# Designing a minibinder for a Thiomonas cytochrome c

Our target is cytochrome c from Thiomonas sp. X19.

Target sequence: MFSFSPFEIMKNVLRSIVVASLLASAGAAHAEFAKPAQAVHYRKSVFYVMGHHTAILGAMLEGRIPFNAQRALSEAQIIEFMSHLPWRAFGPGTDVRGTDAKSSIWHERQRFQVDAQDLEQLTPKLTAAAQTGQLNPMRVVFGQTVKTCKSCHDSFRN

Starting binder: MKMTKEEKVLERLENAVKKFKKKKPSEKDLKKLIKLIKETRKVLKEDEMDDDDDEDPYEKWVL

Predicted starting complex, target first:
Amino acid sequence: MFSFSPFEIMKNVLRSIVVASLLASAGAAHAEFAKPAQAVHYRKSVFYVMGHHTAILGAMLEGRIPFNAQRALSEAQIIEFMSHLPWRAFGPGTDVRGTDAKSSIWHERQRFQVDAQDLEQLTPKLTAAAQTGQLNPMRVVFGQTVKTCKSCHDSFRN
Amino acid sequence: MKMTKEEKVLERLENAVKKFKKKKPSEKDLKKLIKLIKETRKVLKEDEMDDDDDEDPYEKWVL
Repeated sequence: MFSFSPFEIMKNVLRSIVVASLLASAGAAHAEFAKPAQAVHYRKSVFYVMGHHTAILGAMLEGRIPFNAQRALSEAQIIEFMSHLPWRAFGPGTDVRGTDAKSSIWHERQRFQVDAQDLEQLTPKLTAAAQTGQLNPMRVVFGQTVKTCKSCHDSFRN
Repeated sequence: MKMTKEEKVLERLENAVKKFKKKKPSEKDLKKLIKLIKETRKVLKEDEMDDDDDEDPYEKWVL
């Protein structure tokens, strides 16, 4: 399992403005993002790519493209994996030019982290629903997942 | 028949996800993954622009 344990990674990397190595190549403990702009580019990239796969899955579940159970499972697995990746890039000092994120992320850290945890808890359920190969379980969990995405965006995206 | 740039990069991403679900990634693996994610976005945005997209199809999913 790819473990981006938010507690361990965030704590260890916050000393240096967060780049886990995760934290640099073997044996070096320095920030995963040498400059704040790199953190912005990384998290925007993660969200863009995750959004692409979410859109594909949504299109299948809403009947806009043909449903394929194996493909839906693959999409859910990609979404689940990526749902752990962006949070490390919101460290101190990364509220800089080029971000679409509201500064409230850095002032309301606990609320932001709850939204991140909610997504991280939902995406394994999305994968489990996709493993059934059945549209209705997937539609239910997908709807919950999208509501979590929207909640975070309403609170924290410009 | 031929895979597009987009299809190739998405296949690489899918393969990376499958690999790292089976085995925890090293620090070097994570750096490579970060680079792949950035490359994937670049390809996806580039392909989108080449198609004269009137609106961003992923807007509701991007933070």

Every structure and binding effect here comes from computation, not measurement.

## The helical contact surface

We begin with R41T, and what it does to predicted binding is leave it about as is. The binder's arginine lies against target K44, S45 and Y48, close to K44's like charge. Threonine removes that repulsion and hydrogen-bonds to the S45 backbone, but gives up packing on K44, perhaps an even trade. We keep the starting design as our template, the best so far.

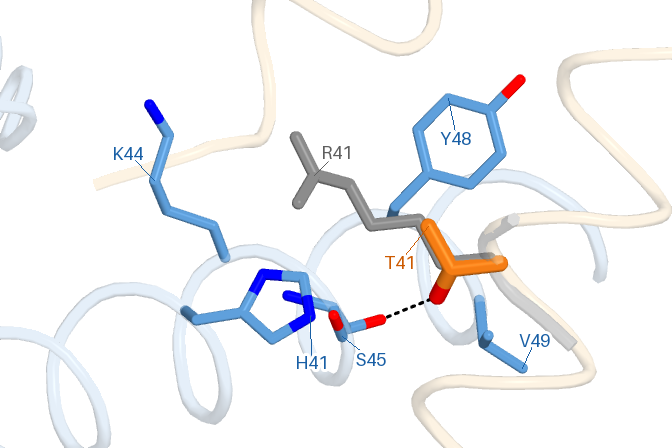
R41T near target K44, S45 and Y48, with the old side chain gray, the new one orange and target residues blue. Here and below, any dashes link polar atoms that lie close in one sampled model; the text follows the consensus of the predictions, so the two can differ.

What L13A produces is weaker predicted binding. The leucine only grazes target V49, H53, I78 and M82, yet with alanine the model cannot place the binder reliably. Its bulk may support the binder's fold or this largely hydrophobic patch.

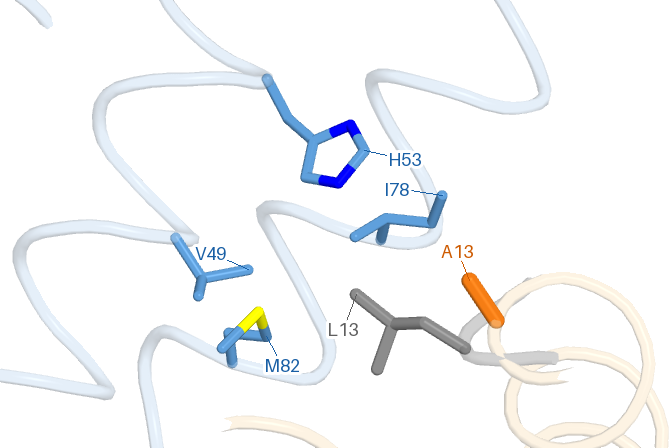
L13A laid onto the template's pose, near target V49, H53, I78 and M82.

With L13F introduced, predicted affinity holds about steady. The ring rests against target V49, I78 and M82, while binder E14 loses its hydrogen bond to target S74. There seems to be room for more bulk, without clear reward.

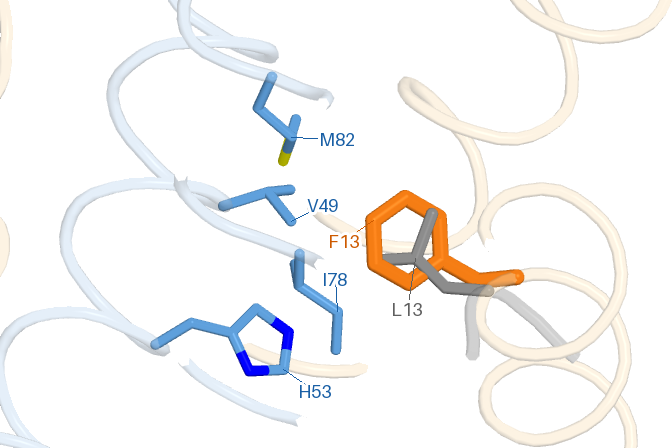
L13F near target V49, H53, I78 and M82.

Now, when it comes to L10Y, R41Y, L44K and Y58F together, predicted binding gets worse, and no dependable pose emerges. Lysine puts a charge where leucine meets target Y48, V49 and H52, a plausible cost, but this trial cannot separate the substitutions.

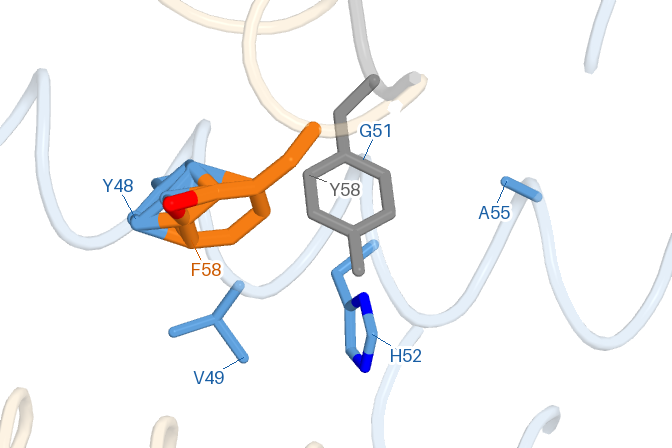
Y58F near target Y48, G51, H52 and A55.

We try E14Q; binding rises, per model. Glutamine keeps the hydrogen bond to target S74, though not the packing on I78, and binder D56 gains a hydrogen bond to target Y48. A neutral amide may sit more comfortably than an acid beside the hydrophobic patch. This becomes the template.

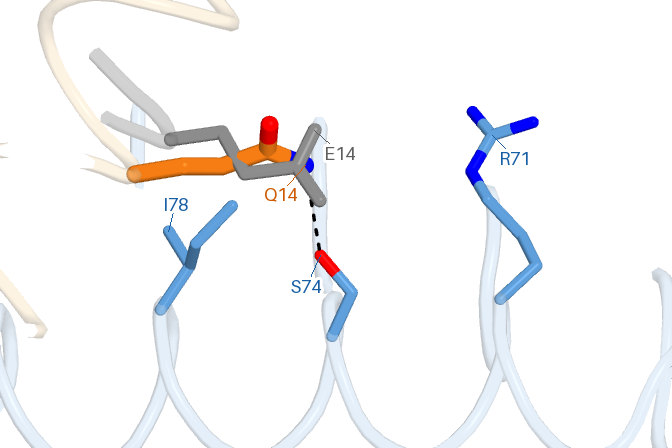
E14Q near target R71, S74 and I78.

## The rim and the center

The model suggests that K31F leaves affinity about where it was. Neither side chain makes lasting contact with the target, so the ring presumably has nothing to grip.

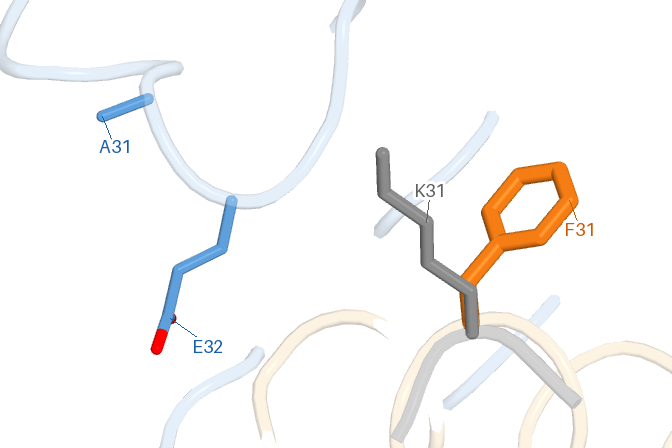
K31F near target A31 and E32.

What E6K does to predicted binding is strengthen it. Both residues merely brush target H52, so local contacts don't explain the gain. Reversing the charge might act at a distance or within the binder. We carry E6K forward.

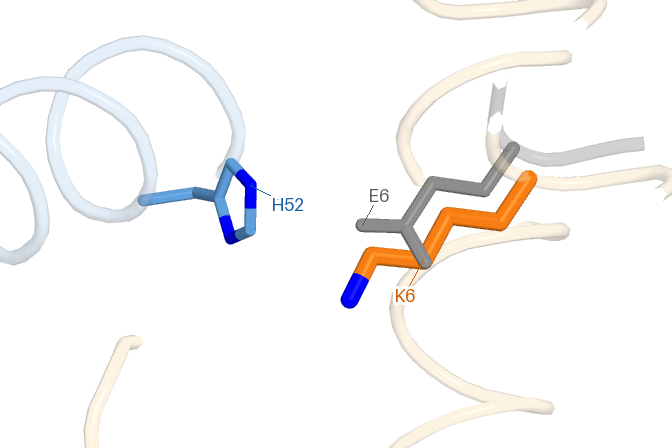
E6K near target H52.

What R41D produces is far weaker predicted binding, with no reliable pose. You might expect an acid to suit target K44. But aspartate is a poor helix former and costly to bury, and it may lose the packing on target S45 and Y48 that both arginine and threonine provide.

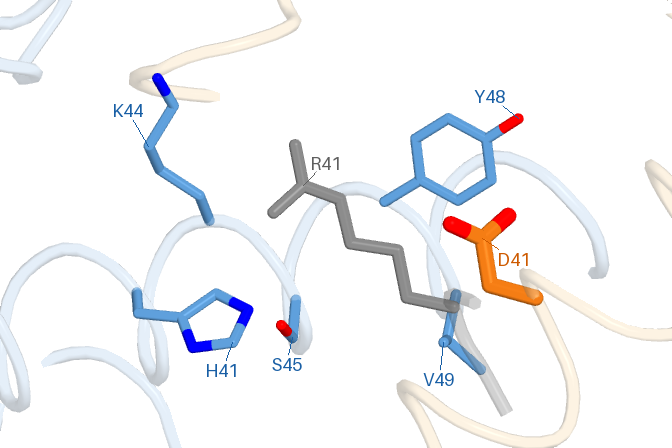
R41D laid onto the template's pose, near target K44, S45 and Y48.

With L13Q introduced, predicted affinity falls. Glutamine touches and hydrogen-bonds to target H53, but leucine's light contacts with V49, I78 and M82 are gone. Alongside alanine and phenylalanine, this suggests that the position needs a sizeable nonpolar side chain.

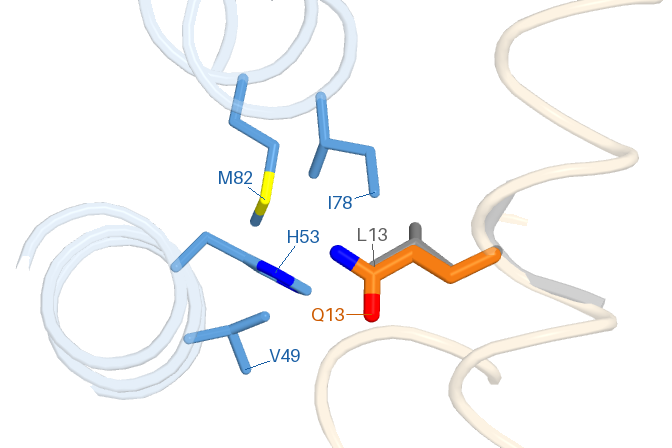
L13Q near target V49, H53, I78 and M82.

## The tail and the groove around target Y48

When it comes to W61F, predicted binding stays about where it was. Tryptophan in the binder's tail lies against target G51, C149 and H153. Phenylalanine loses only C149, so a smaller ring appears sufficient. The template keeps tryptophan.

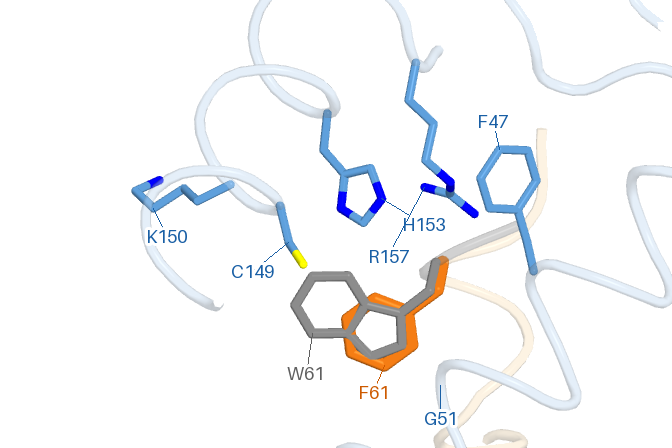
W61F near target G51, C149 and H153.

We try Y58Q; binding holds roughly steady, per model. Tyrosine covers target Y48, G51 and H52 and hydrogen-bonds to H52. Glutamine still reaches Y48 and H52, bonding to the latter's backbone, so the ring seems dispensable.

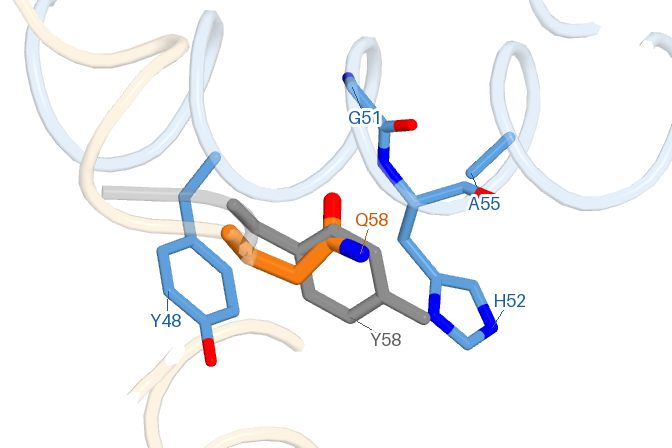
Y58Q near target Y48, G51 and H52.

The model suggests that L44T leaves affinity far lower than before, and it finds no convincing pose. Leucine nestles among target Y48, V49 and H52. Threonine is shorter, more polar and less suited to a helix, so it probably fills that space poorly.

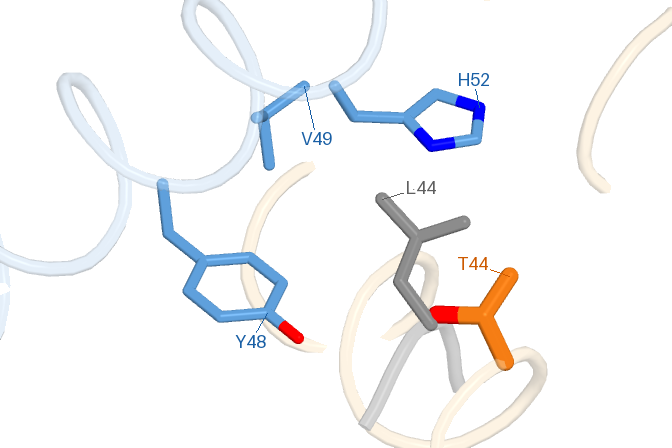
L44T laid onto the template's pose, near target Y48, V49 and H52.

What Y58E does to predicted binding is leave it essentially as is. Glutamate retains only the contact with target Y48, losing G51 and H52. Evidently a residue can make many contacts without being critical. Tyrosine stays in the template.

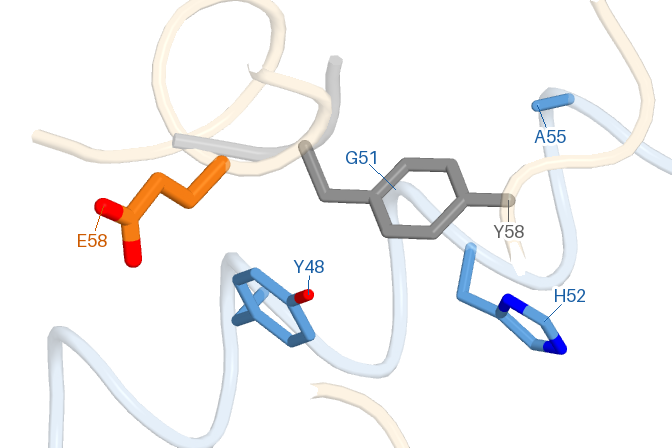
Y58E near target Y48, G51, H52 and A55.

## Across the helices and tail

What K21R produces is tighter predicted binding. In the current template, lysine only skims target Q77. Arginine settles against Q77 and forms a salt bridge with target E80, as lysine did in the starting model. Its longer reach and broad charged group may secure that pairing. This is our new template.

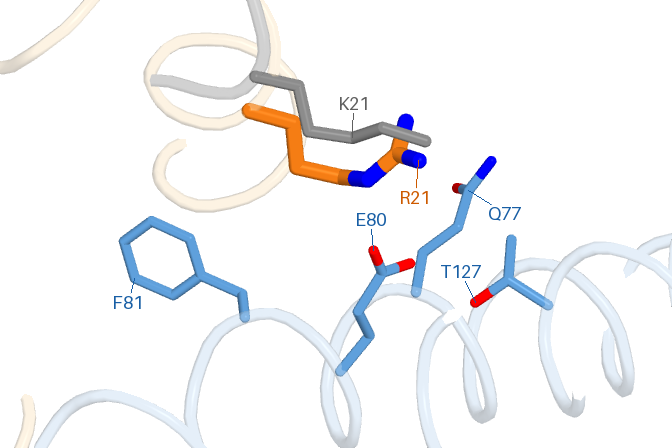
K21R near target Q77, E80 and F81.

With R41Y, E48I, D51S and W61F introduced together, predicted affinity rises. Tyrosine lies against target H41, S45 and Y48, and the repulsion with target K44 disappears. On the binder, position 48 still just grazes the target, 51 makes no steady contact, and F61 touches only target G51.

The tyrosine is an appealing explanation, but it also appeared in the earlier combination that fared worse, and no trial isolates it. We carry the whole set forward.

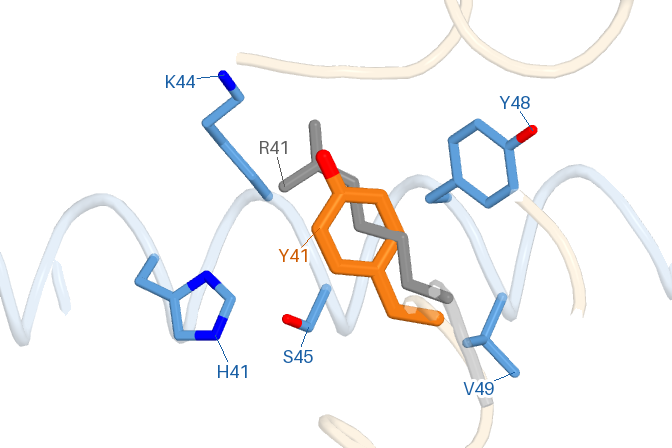
R41Y near target H41, K44, S45 and Y48.

When it comes to V17L, K38L, E59W and L63Y together, predicted binding gets far worse, leaving no trustworthy pose. Each replaced residue had a role: V17 against target I78 and F81, K38 against H41 and Y42, E59 in a backbone hydrogen bond with R157, and L63 against F47, F90, A101 and R157. Larger side chains may crowd these sites, but we cannot single one out.

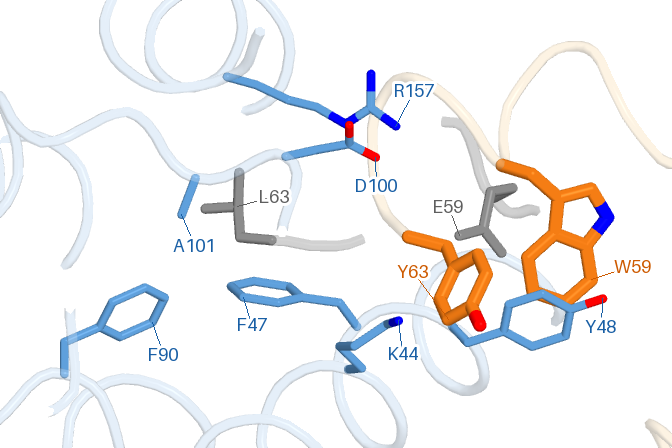
L63Y and E59W laid onto the template's pose, near target F47, F90, D100 and R157.

We try I37A; binding drops sharply, per model, and the pose becomes uncertain. Isoleucine fits against target S45, V46 and M82. Cutting it to a methyl group probably leaves a cavity in this mostly nonpolar patch.

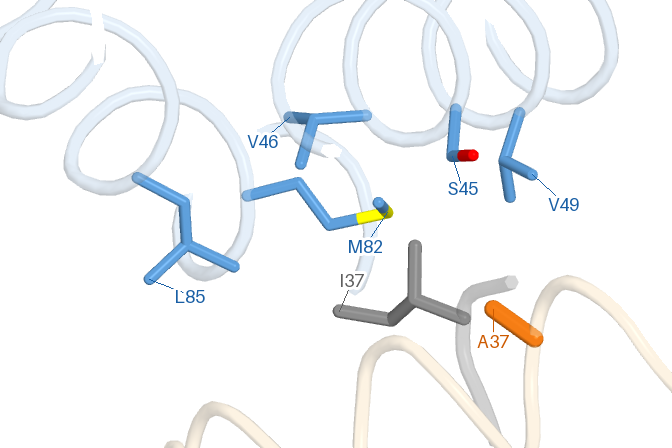
I37A laid onto the template's pose, near target S45, V46 and M82.

The model suggests that L13F, L44I, K45R and D56N together leave affinity far lower than before. F13 meets target V49, I78 and M82, while I44 and R45 keep their predecessors' partners. N56 loses both packing and a hydrogen bond with target Y48, and binder Y58 loses its hydrogen bond to target H52.

Those losses may matter, as may isoleucine's different branching. L13F alone was neutral in an earlier template, but the cause remains unresolved.

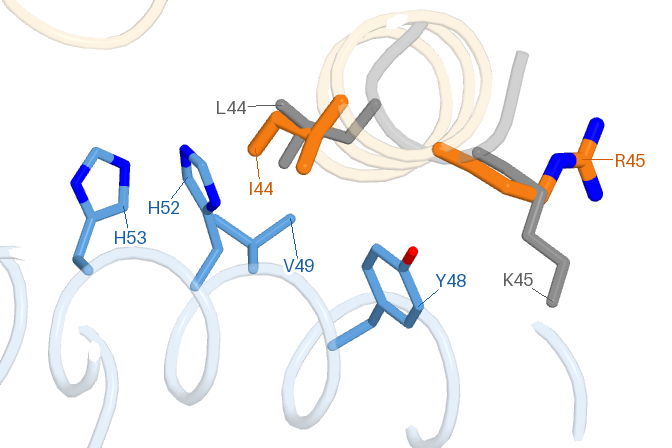
L44I and K45R near target Y48, V49 and H52.

## What this target wants

The best design carries E6K, E14Q, K21R, R41Y, E48I, D51S and W61F. It is predicted to bind far better than the starting design, with a confidently modelled interface.

Final binder: MKMTKKEKVLERLQNAVKKFRKKKPSEKDLKKLIKLIKETYKVLKEDIMDSDDDEDPYEKFVL

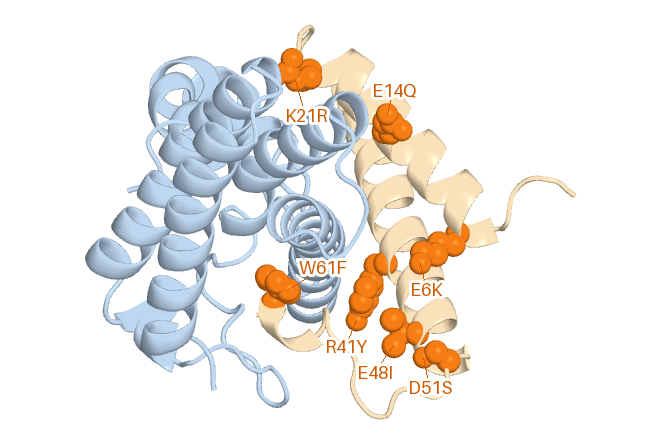
The final complex, with the target pale blue, the binder pale orange and side chains changed from the start as orange spheres.

The predictions favor a hydrophobic center: binder I37 against target V46 and M82, L44 against target Y48, V49 and H52, and leucine or phenylalanine at binder position 13. Around it, they favor neutral Q14 bonding to target S74, R21 pairing with target E80, and K6 for reasons less clear. Binder Y41 fits against target H41, S45 and Y48, though its support comes only from a combination.

Binder V17, D56 and L63 are sensible to retain, although none was tested alone. Positions 31 and 58 appear tolerant, and either ring tested serves at 61. The predictions argue against shrinking the binder's side chains at 13, 37 or 44, making 13 or 44 polar, or placing aspartate at 41.